# Reading a Nanobody Interface on a Winged Helix Protein, One Change at a Time

The target is a winged helix-turn-helix domain-containing protein from Bacteroidales, and the sequence used here may be only one domain of it. Proteins with this fold often bind DNA. The binder is a nanobody, a single antibody domain that usually grips its target with three loops: CDR1, CDR2 and CDR3.

Target sequence: MDKEQIGELAGIIWRTLNEKGKLSFEALLHETMLDSESVSTAIGWLAREDKIRFDEQNGITAFYVYHERYY

Starting nanobody: QVQLVESGGGLVQAGGSLRLSCAASGITFRNSVAGWYRQAPGKERELVAGIIVALGRTYYADSVKGRFTISRDNAKNTVYLQMNSLKPEDTAVYYCAAKDIDPGTGPYWGQGTQVTVSS

Predicted starting complex, target first:
């Protein structure tokens, strides 16, 4: 898996979260039909770029797209 | 209207091979994530193999790596699962699934094809 593929996977995950809202790791697997390695890699990339946030409820981590608020 | 039709299942002895096919209409595999899932009685459906056609990326469950190969024929709008060195543990209903790579409706599922591996 190279940087170009990682970028495309990150794009898929970001667009999925942007359209579907907050999703857990398992929900992302089901929603995208991707494997764990693909989803994990994309999440790591998006987290490093500060494009998503993590939320934990009832012991389950979920991810969502972070948007800066504008005045 | 999306339709996925699996074929190629059957009864085979351990160590044997089968090739599953999934023909699609209403969705184009070229623009899709497609995959094979399986479900044994009393178990949850699990991913067996997947392909992101536009990226040329394939992936497999650890239990089938080196034995199964997913492929596609874009001209026939068909994906395949070549299953070699079959084991009794591979016995399940195998389902084809697909969705467009962008968010939207889906995943879409076929009706399933039975694979039975005897000792």
């Amino acid at each position: 898996m190279d940087k170009e593929q990682i970028g495309e996977l990150a794009g898929i995950i970001w667009r999925t979260l942007n359209e579907k809202g907050k999703l857990s790791f398992e929900a992302l697997l089901h929603e995208t039909m991707l494997d764990s390695e693909s989803v994990s890699t994309a999440i790591g990339w998006l987290a490093r770029e500060d494009k998503i946030r993590f939320d934990e409820q009832n012991g389950i981590t979920a991810f969502y797209v972070y948007h800066e608020r504008y005045y | 209207q999306v339709q996925l039709v699996e074929s190629g299942g059957g009864l085979v002895q351990a160590g044997g091979s089968l090739r599953l096919s999934c023909a699609a209409s209403g969705i184009t595999f070229r623009n899709s994530v497609a995959g094979w899932y399986r479900q044994a009685p009393g178990k949850e459906r699990e991913l067996v193999a997947g392909i992101i056609v536009a990226l040329g990326r394939t992936y497999y469950a650890d239990s089938v790596k080196g034995r199964f190969t997913i492929s596609r024929d874009n001209a026939k709008n068909t994906v395949y699962l070549q299953m070699n060195s079959l084991k009794p543990e591979d016995t399940a209903v195998y389902y084809c699934a697909a969705k467009d790579i962008d968010p939207g409706t889906g995943p879409y599922w076929g009706q399933g094809t039975q694979v039975t591996v005897s000792s």

Residues are numbered sequentially along each chain as shown, not by an antibody scheme. Every structure and every outcome below was computed, not measured in a laboratory.

The site on the target is a greasy patch with a charged rim. Met33 and Leu34 sit in a loop, with Leu9 and Ile12 on a nearby helix. Around them lie the acidic residues Glu8, Glu31, Asp35 and Glu37, and the basic Arg15. In the starting model, the nanobody's Val33 (CDR1) and Ile52 (CDR2) covered the greasy loop, Arg57 and Tyr59 (CDR2) held its polar edge, and CDR3 ran along the helices. Each trial changed one or two binder residues and was compared with the reference, the best design so far.

## Arg57→Trp and Tyr59→Trp

This trial altered two neighbors in CDR2. Arg57 formed salt bridges with the target's Asp35 and Glu37, hydrogen-bonded to Ser38 and lay against Met1. The side chain of Tyr59 hydrogen-bonded to the backbone of Met33 and rested on Leu34 and Asp35. With both replaced by tryptophan, the result was a large predicted loss, and the reference stayed as it was. The model could not place the new side chains reliably, so no new contacts can be read. Tryptophan carries no positive charge to offer the two acids, which may be part of the reason, but the changes were not tested apart.

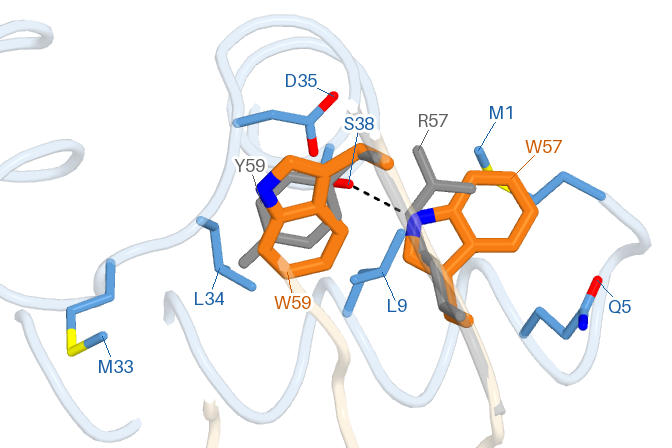
Close-up of Arg57→Trp and Tyr59→Trp, with the old side chains in gray, the new ones in orange, and target residues including Met1, Met33, Leu34, Asp35 and Ser38 in blue. In every panel, a dashed line is a polar contact in that particular model; the description keeps to bonds found in a majority of the models.

## Tyr59→His

Here Tyr59 was changed alone, putting at stake its hydrogen bond to the Met33 backbone and its packing on Leu34 and Asp35. The modelled interface deteriorated, and the design was not carried forward. His59 kept only Asp35, and the framework residue Leu47 let go of that same aspartate. Histidine's smaller, more polar ring probably suits the greasy Leu34 less well.

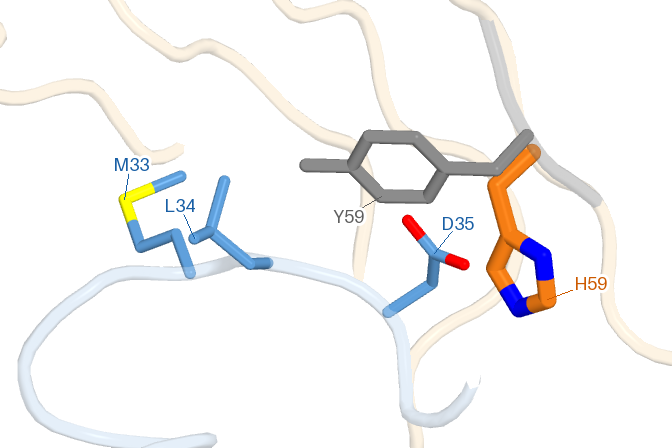
Close-up of Tyr59→His beside the target's Met33, Leu34 and Asp35.

## Pro107→Leu

Pro107, near the end of CDR3, rested on the target's Met33. Leucine in its place brought a predicted loss, so the reference was kept. Leu107 still touched Met33, but Lys99 no longer did, and Leu47 came away from Asp35. Leucine is greasy too, so lost greasiness is an unlikely cause; its greater flexibility compared with proline's rigid ring may have mattered.

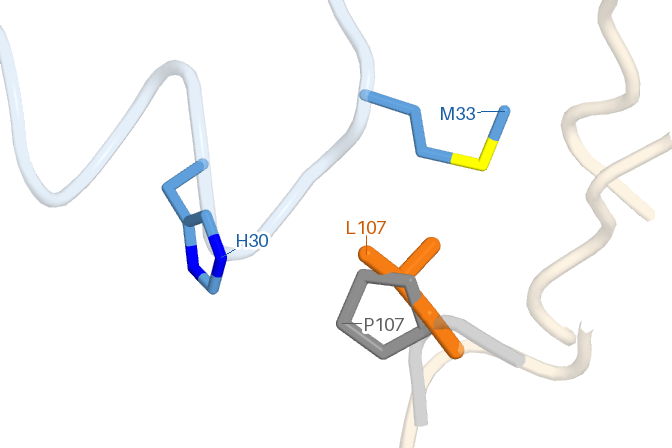
Close-up of Pro107→Leu, with the target's His30 and Met33.

## Gly35→Ile and Ile101→Phe

Gly35, in CDR1, only grazed Met33, while Ile101, in CDR3, packed against the target's Ile12. Both were given larger greasy side chains. Binding was predicted to weaken, and the reference did not move. Ile35 did settle on Met33, and Phe101 held on to Ile12. Elsewhere, however, Tyr59 lost Leu34, Ala97 lost Met33 and Leu47 lost Asp35. The added bulk may have disturbed these neighbors, though the pair leaves open which change was responsible.

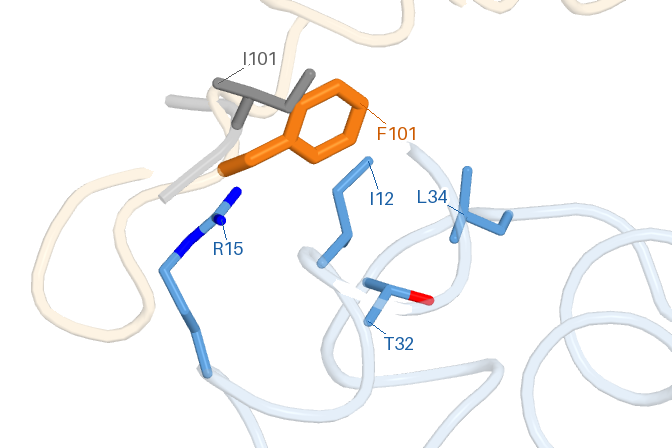
Close-up of Ile101→Phe, with the target's Ile12, Arg15, Thr32 and Leu34.

## Ala54→Arg and Ile101→Thr

Ala54, in CDR2, had no steady contact with the target, and Ile101 again started out packed on Ile12. This trial made the first an arginine and the second a threonine. The outcome was a predicted gain, and this design became the new reference. Arg54 formed a salt bridge with the target's Glu8, a natural match of opposite charges. Thr101 stayed on Ile12, and its backbone gained a hydrogen bond to Arg15. There was a price: Asp102 lost its salt bridge with Arg15, and the backbone of Leu55 lost its hydrogen bond to Gln5. The new charge pair is the likeliest benefit, but the trial does not separate the two changes.

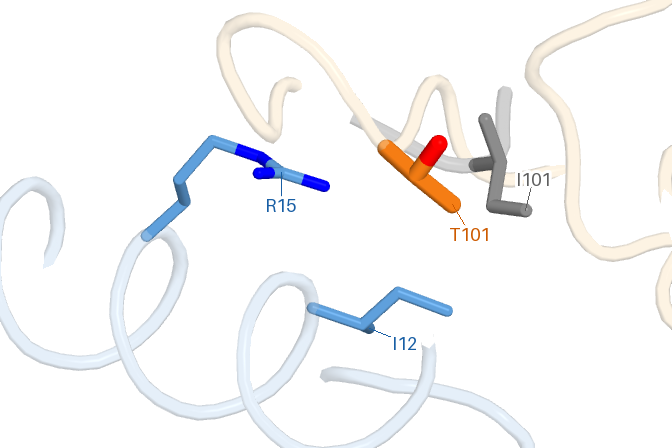
Close-up of Ile101→Thr, with the target's Ile12 and Arg15.

## Ile52→Tyr and Gly106→Ala

Ile52, in CDR2, lay on the target's Leu34. Gly106, in CDR3, just brushed Lys20 and Glu31. They became tyrosine and alanine, and the modelled interface deteriorated severely, leaving the reference in place. Neither new side chain could be positioned with confidence. Tyrosine is much larger than isoleucine and may not have fitted against the greasy loop, but the alanine cannot be ruled out as a contributor.

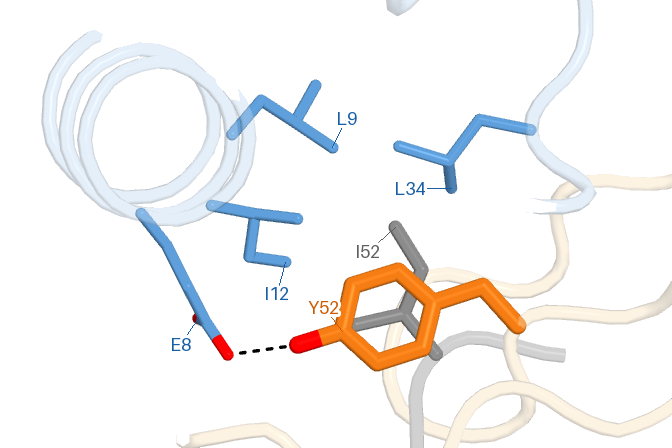
Close-up of Ile52→Tyr, with the target's Glu8, Leu9, Ile12 and Leu34.

## Gly106→Leu

Gly106 was tested next on its own, with leucine replacing a residue that made only slight contact. It was a predicted loss, and the design was set aside. Leu106 found no steady partner on the target. Around it, Ala97 lost Met33, Lys99 lost Thr32, and the backbone of Thr101 lost its hydrogen bond to Arg15, while Leu55 and Arg57 picked up contacts in CDR2. Any side chain is bulkier than glycine's single hydrogen, and that may have shifted CDR3.

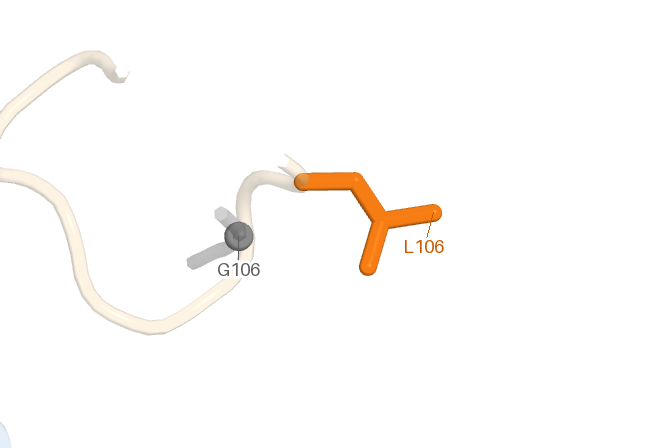
Close-up of Gly106→Leu, where no target residue is close enough to be drawn.

## Gly35→Trp

Gly35 hardly met the target, grazing only Met33. Exchanging it for tryptophan, the largest of the side chains, gave a large predicted loss, and the reference held. The model offered no dependable placement for Trp35. The simplest inference is that there was no room for so much bulk.

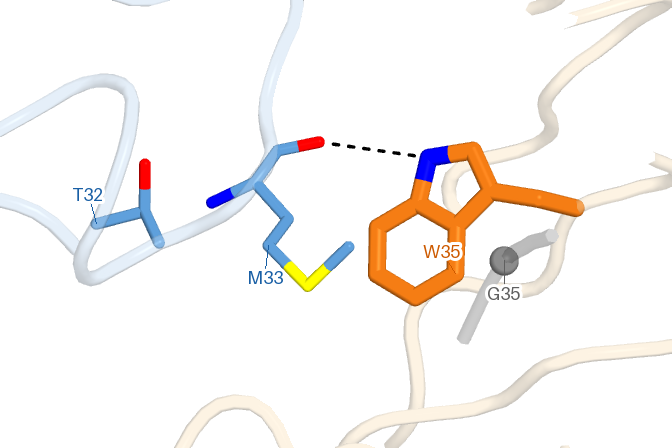
Close-up of Gly35→Trp, with the target's Thr32 and Met33.

## Gly106→Ser

This trial returned to Gly106 and its faint contact with Lys20 and Glu31, now with a small polar serine. Predicted binding again fell, and the change was dropped. Ser106 had no steady contact of its own, and the same CDR3 contacts disappeared as with leucine: Ala97 to Met33, Lys99 to Thr32, and the Thr101 backbone to Arg15. Since a greasy and a polar side chain gave the same pattern, the cause is more likely the presence of a side chain than its chemistry.

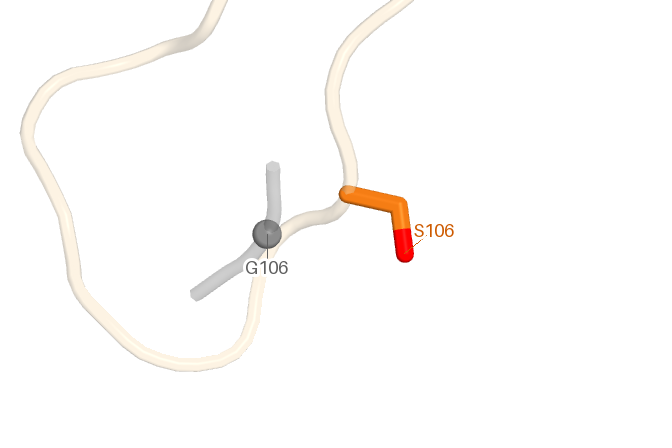
Close-up of Gly106→Ser, where no target residue is close enough to be drawn.

## Ile52→Val

Ile52 packed on the target's Leu34, and valine trimmed it slightly while keeping it greasy and branched. The modelled interface improved, and this became the reference. Oddly, Val52 touched the target more lightly, skimming Leu9, Ile12 and Leu34. The contacts do not explain the gain; a slightly easier fit is possible, but unproven.

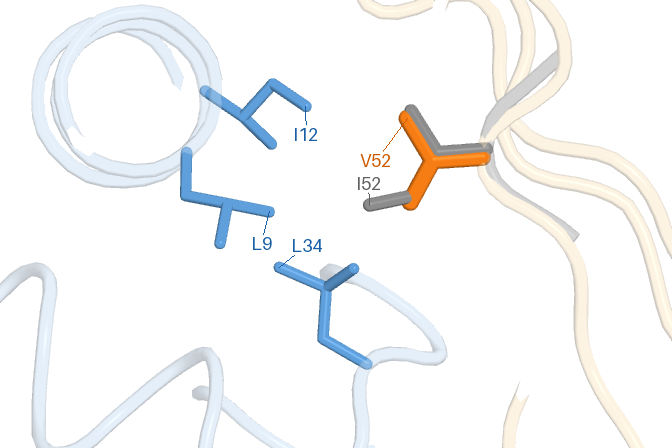
Close-up of Ile52→Val, with the target's Leu9, Ile12 and Leu34.

## Arg54→Lys and Leu55→Pro

In the reference, Arg54 now only skimmed Glu8, while Leu55 packed on Gln5 and Glu8. Lysine and proline took their places. The predicted loss was large, and the reference was unchanged. Lys54 actually packed on Glu8, and Pro55 covered Gln5, Glu8 and Leu9. The damage showed in other loops, where Val33 lost Leu34 and Lys99 lost Glu31 and Thr32. Proline's rigidity may have altered the shape of CDR2, but the pair does not settle which change did the harm.

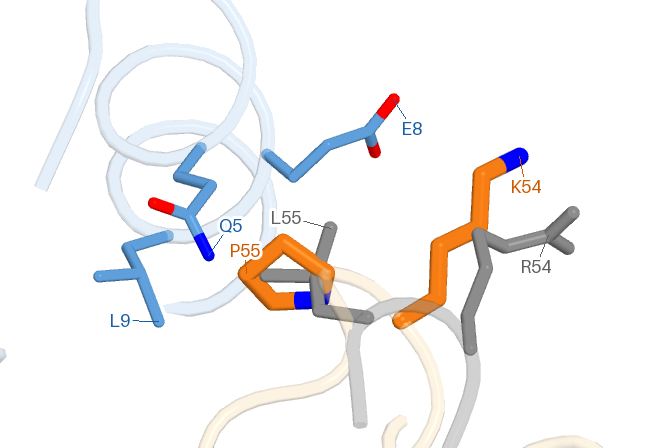
Close-up of Arg54→Lys and Leu55→Pro, with the target's Gln5, Glu8 and Leu9.

## Arg57→Val

Arg57 still had its salt bridges with Asp35 and Glu37 and its hydrogen bond to Ser38. Valine replaced it, this time with no other change. Predicted binding dropped sharply, and the reference stood. Val57 reached only Gln5. Lys99 gained a salt bridge with Glu31, but that evidently did not compensate. An uncharged side chain cannot pair with two acids, which is the likely reason.

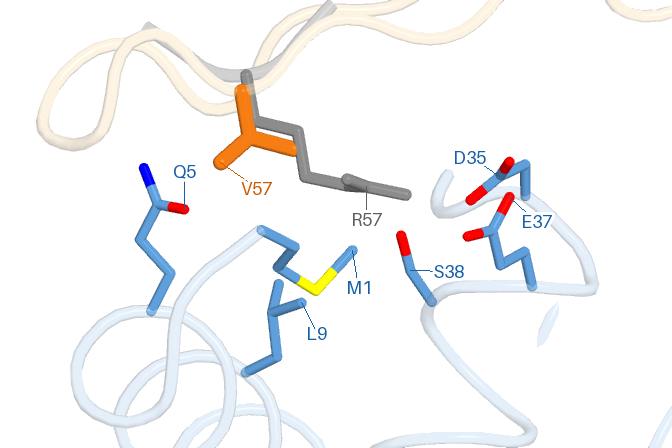
Close-up of Arg57→Val, with target residues including Gln5, Asp35, Glu37 and Ser38.

## Ala97→Gly and Thr101→Tyr

Both changes fell in CDR3. Ala97 rested on Met33, and Thr101 packed on Ile12 while its backbone hydrogen-bonded to Arg15. They became glycine and tyrosine, with a large predicted loss, and the reference was retained. Tyr101 kept both of its predecessor's interactions, whereas Gly97 merely grazed Met33. Losing alanine's small greasy contact may have contributed, but it seems a thin explanation for so large a drop, and the changes were not separated.

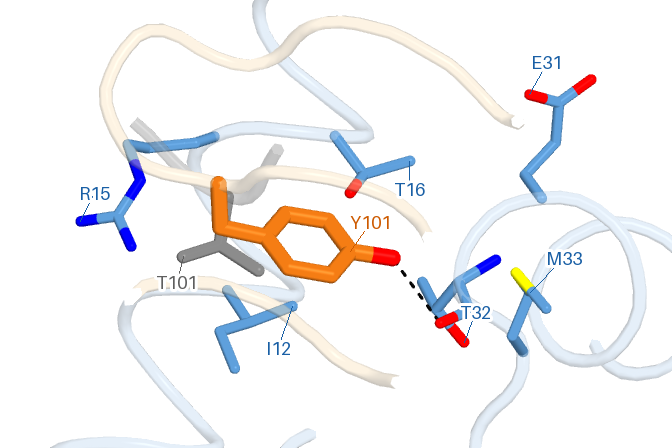
Close-up of Thr101→Tyr, with target residues including Ile12, Arg15, Glu31 and Met33.

## Leu55→Val

Leu55 packed on the target's Gln5 and Glu8, and here it was shortened to valine. This was a predicted gain, and the design became the reference. Val55 kept those contacts and added Glu4. Nearby, Arg54 settled more fully on Glu8, and Arg57 reached Met1 and Gln5, while Ala97 let go of Met33. The smaller side chain may have let its arginine neighbors sit closer to the target.

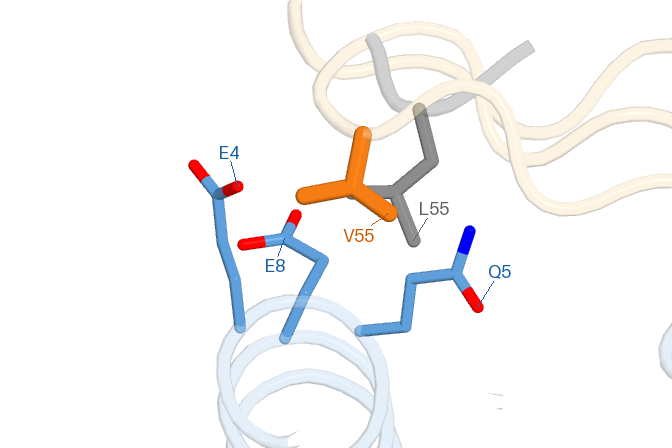
Close-up of Leu55→Val, with the target's Glu4, Gln5 and Glu8.

## Arg54→Phe

Arg54 both packed on Glu8 and formed a salt bridge with it. Phenylalanine took its place, and the modelled interface became far worse, so the reference remained. Phe54 scarcely met Glu8. Asp102 regained a salt bridge with Arg15, but Lys99 lost Thr32. The probable reason is the missing positive charge opposite Glu8.

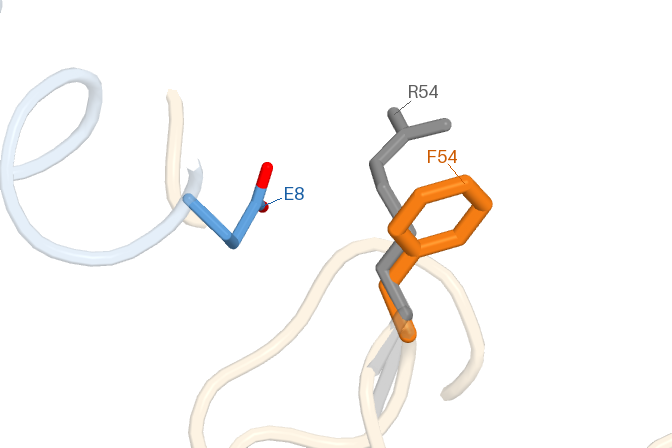
Close-up of Arg54→Phe beside the target's Glu8.

## Val33→Tyr

Val33, in CDR1, covered both Met33 and Leu34 of the target. Tyrosine in its place led to a steep predicted loss, and the change was not kept. Tyr33 held Met33 but not Leu34. Lys99 lost Glu31 and Thr32, and Arg54 packed less well on Glu8, while Pro103 and Trp109 gained contacts. The larger ring probably crowded a spot that suited a compact side chain.

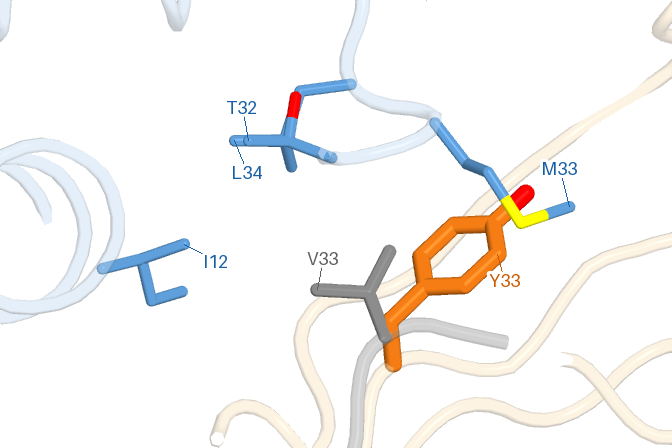
Close-up of Val33→Tyr, with the target's Ile12, Thr32, Met33 and Leu34.

## Val33→Pro and Tyr59→Trp

Val33 again covered Met33 and Leu34, and Tyr59 still hydrogen-bonded to the Met33 backbone while packing on Leu34 and Asp35. They were changed to proline and tryptophan. A large predicted loss followed, and the reference was left standing. Pro33 kept Leu34 but lost Met33. Trp59 kept its packing but not the hydrogen bond. Less grip on Met33 is a plausible cause, with the share of each change unknown.

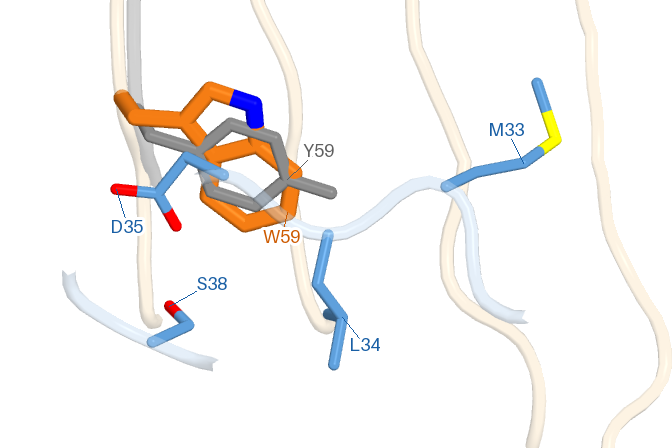
Close-up of Tyr59→Trp, with the target's Met33, Leu34, Asp35 and Ser38.

## The final design

The best design was the one reached with Leu55→Val. It combined Ala54→Arg, Ile101→Thr, Ile52→Val and Leu55→Val, and its predicted improvement over the start was large. Whether it really binds is unknown.

Final nanobody: QVQLVESGGGLVQAGGSLRLSCAASGITFRNSVAGWYRQAPGKERELVAGIVVRVGRTYYADSVKGRFTISRDNAKNTVYLQMNSLKPEDTAVYYCAAKDTDPGTGPYWGQGTQVTVSS

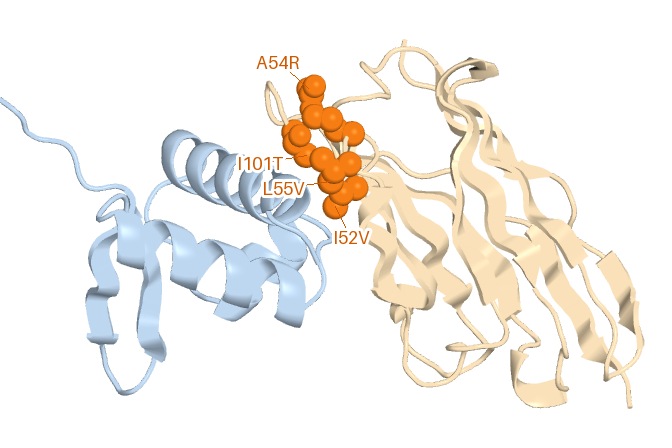
The whole final complex, with the target in pale blue, the binder in pale orange, and the side chains that differ from the start as orange spheres.

## What this target wants from a binder

The predictions favor positive charge where CDR2 meets the target's acids. Arg57 faces Asp35 and Glu37, and replacing it with valine alone was very costly. Arg54 faces Glu8, and phenylalanine there was just as poorly tolerated. Lysine at 54 remains an open question, because it was tried only alongside a proline.

Over the greasy surface, they favor compact side chains. Valine did better than isoleucine at 52 and better than leucine at 55, and at 33 it was far better than tyrosine. Tyr59 is the aromatic exception: it joins packing on Leu34 to a hydrogen bond with the Met33 backbone. Histidine lost both, and tryptophan appeared only in pairs that failed.

In CDR3, Pro107 on Met33 was preferred to leucine, and Gly106 to leucine or serine. In CDR1, Gly35 was strongly preferred to tryptophan. Threonine at 101 belongs to the best design, but every change there came with another, so its own value is unsettled.

The things to avoid, then, are giving up the arginines that face acids, adding bulk at the glycines, and assuming that more contact means better binding. Several losing designs gained contacts, and Ile52→Val was predicted to improve binding while touching the target more lightly.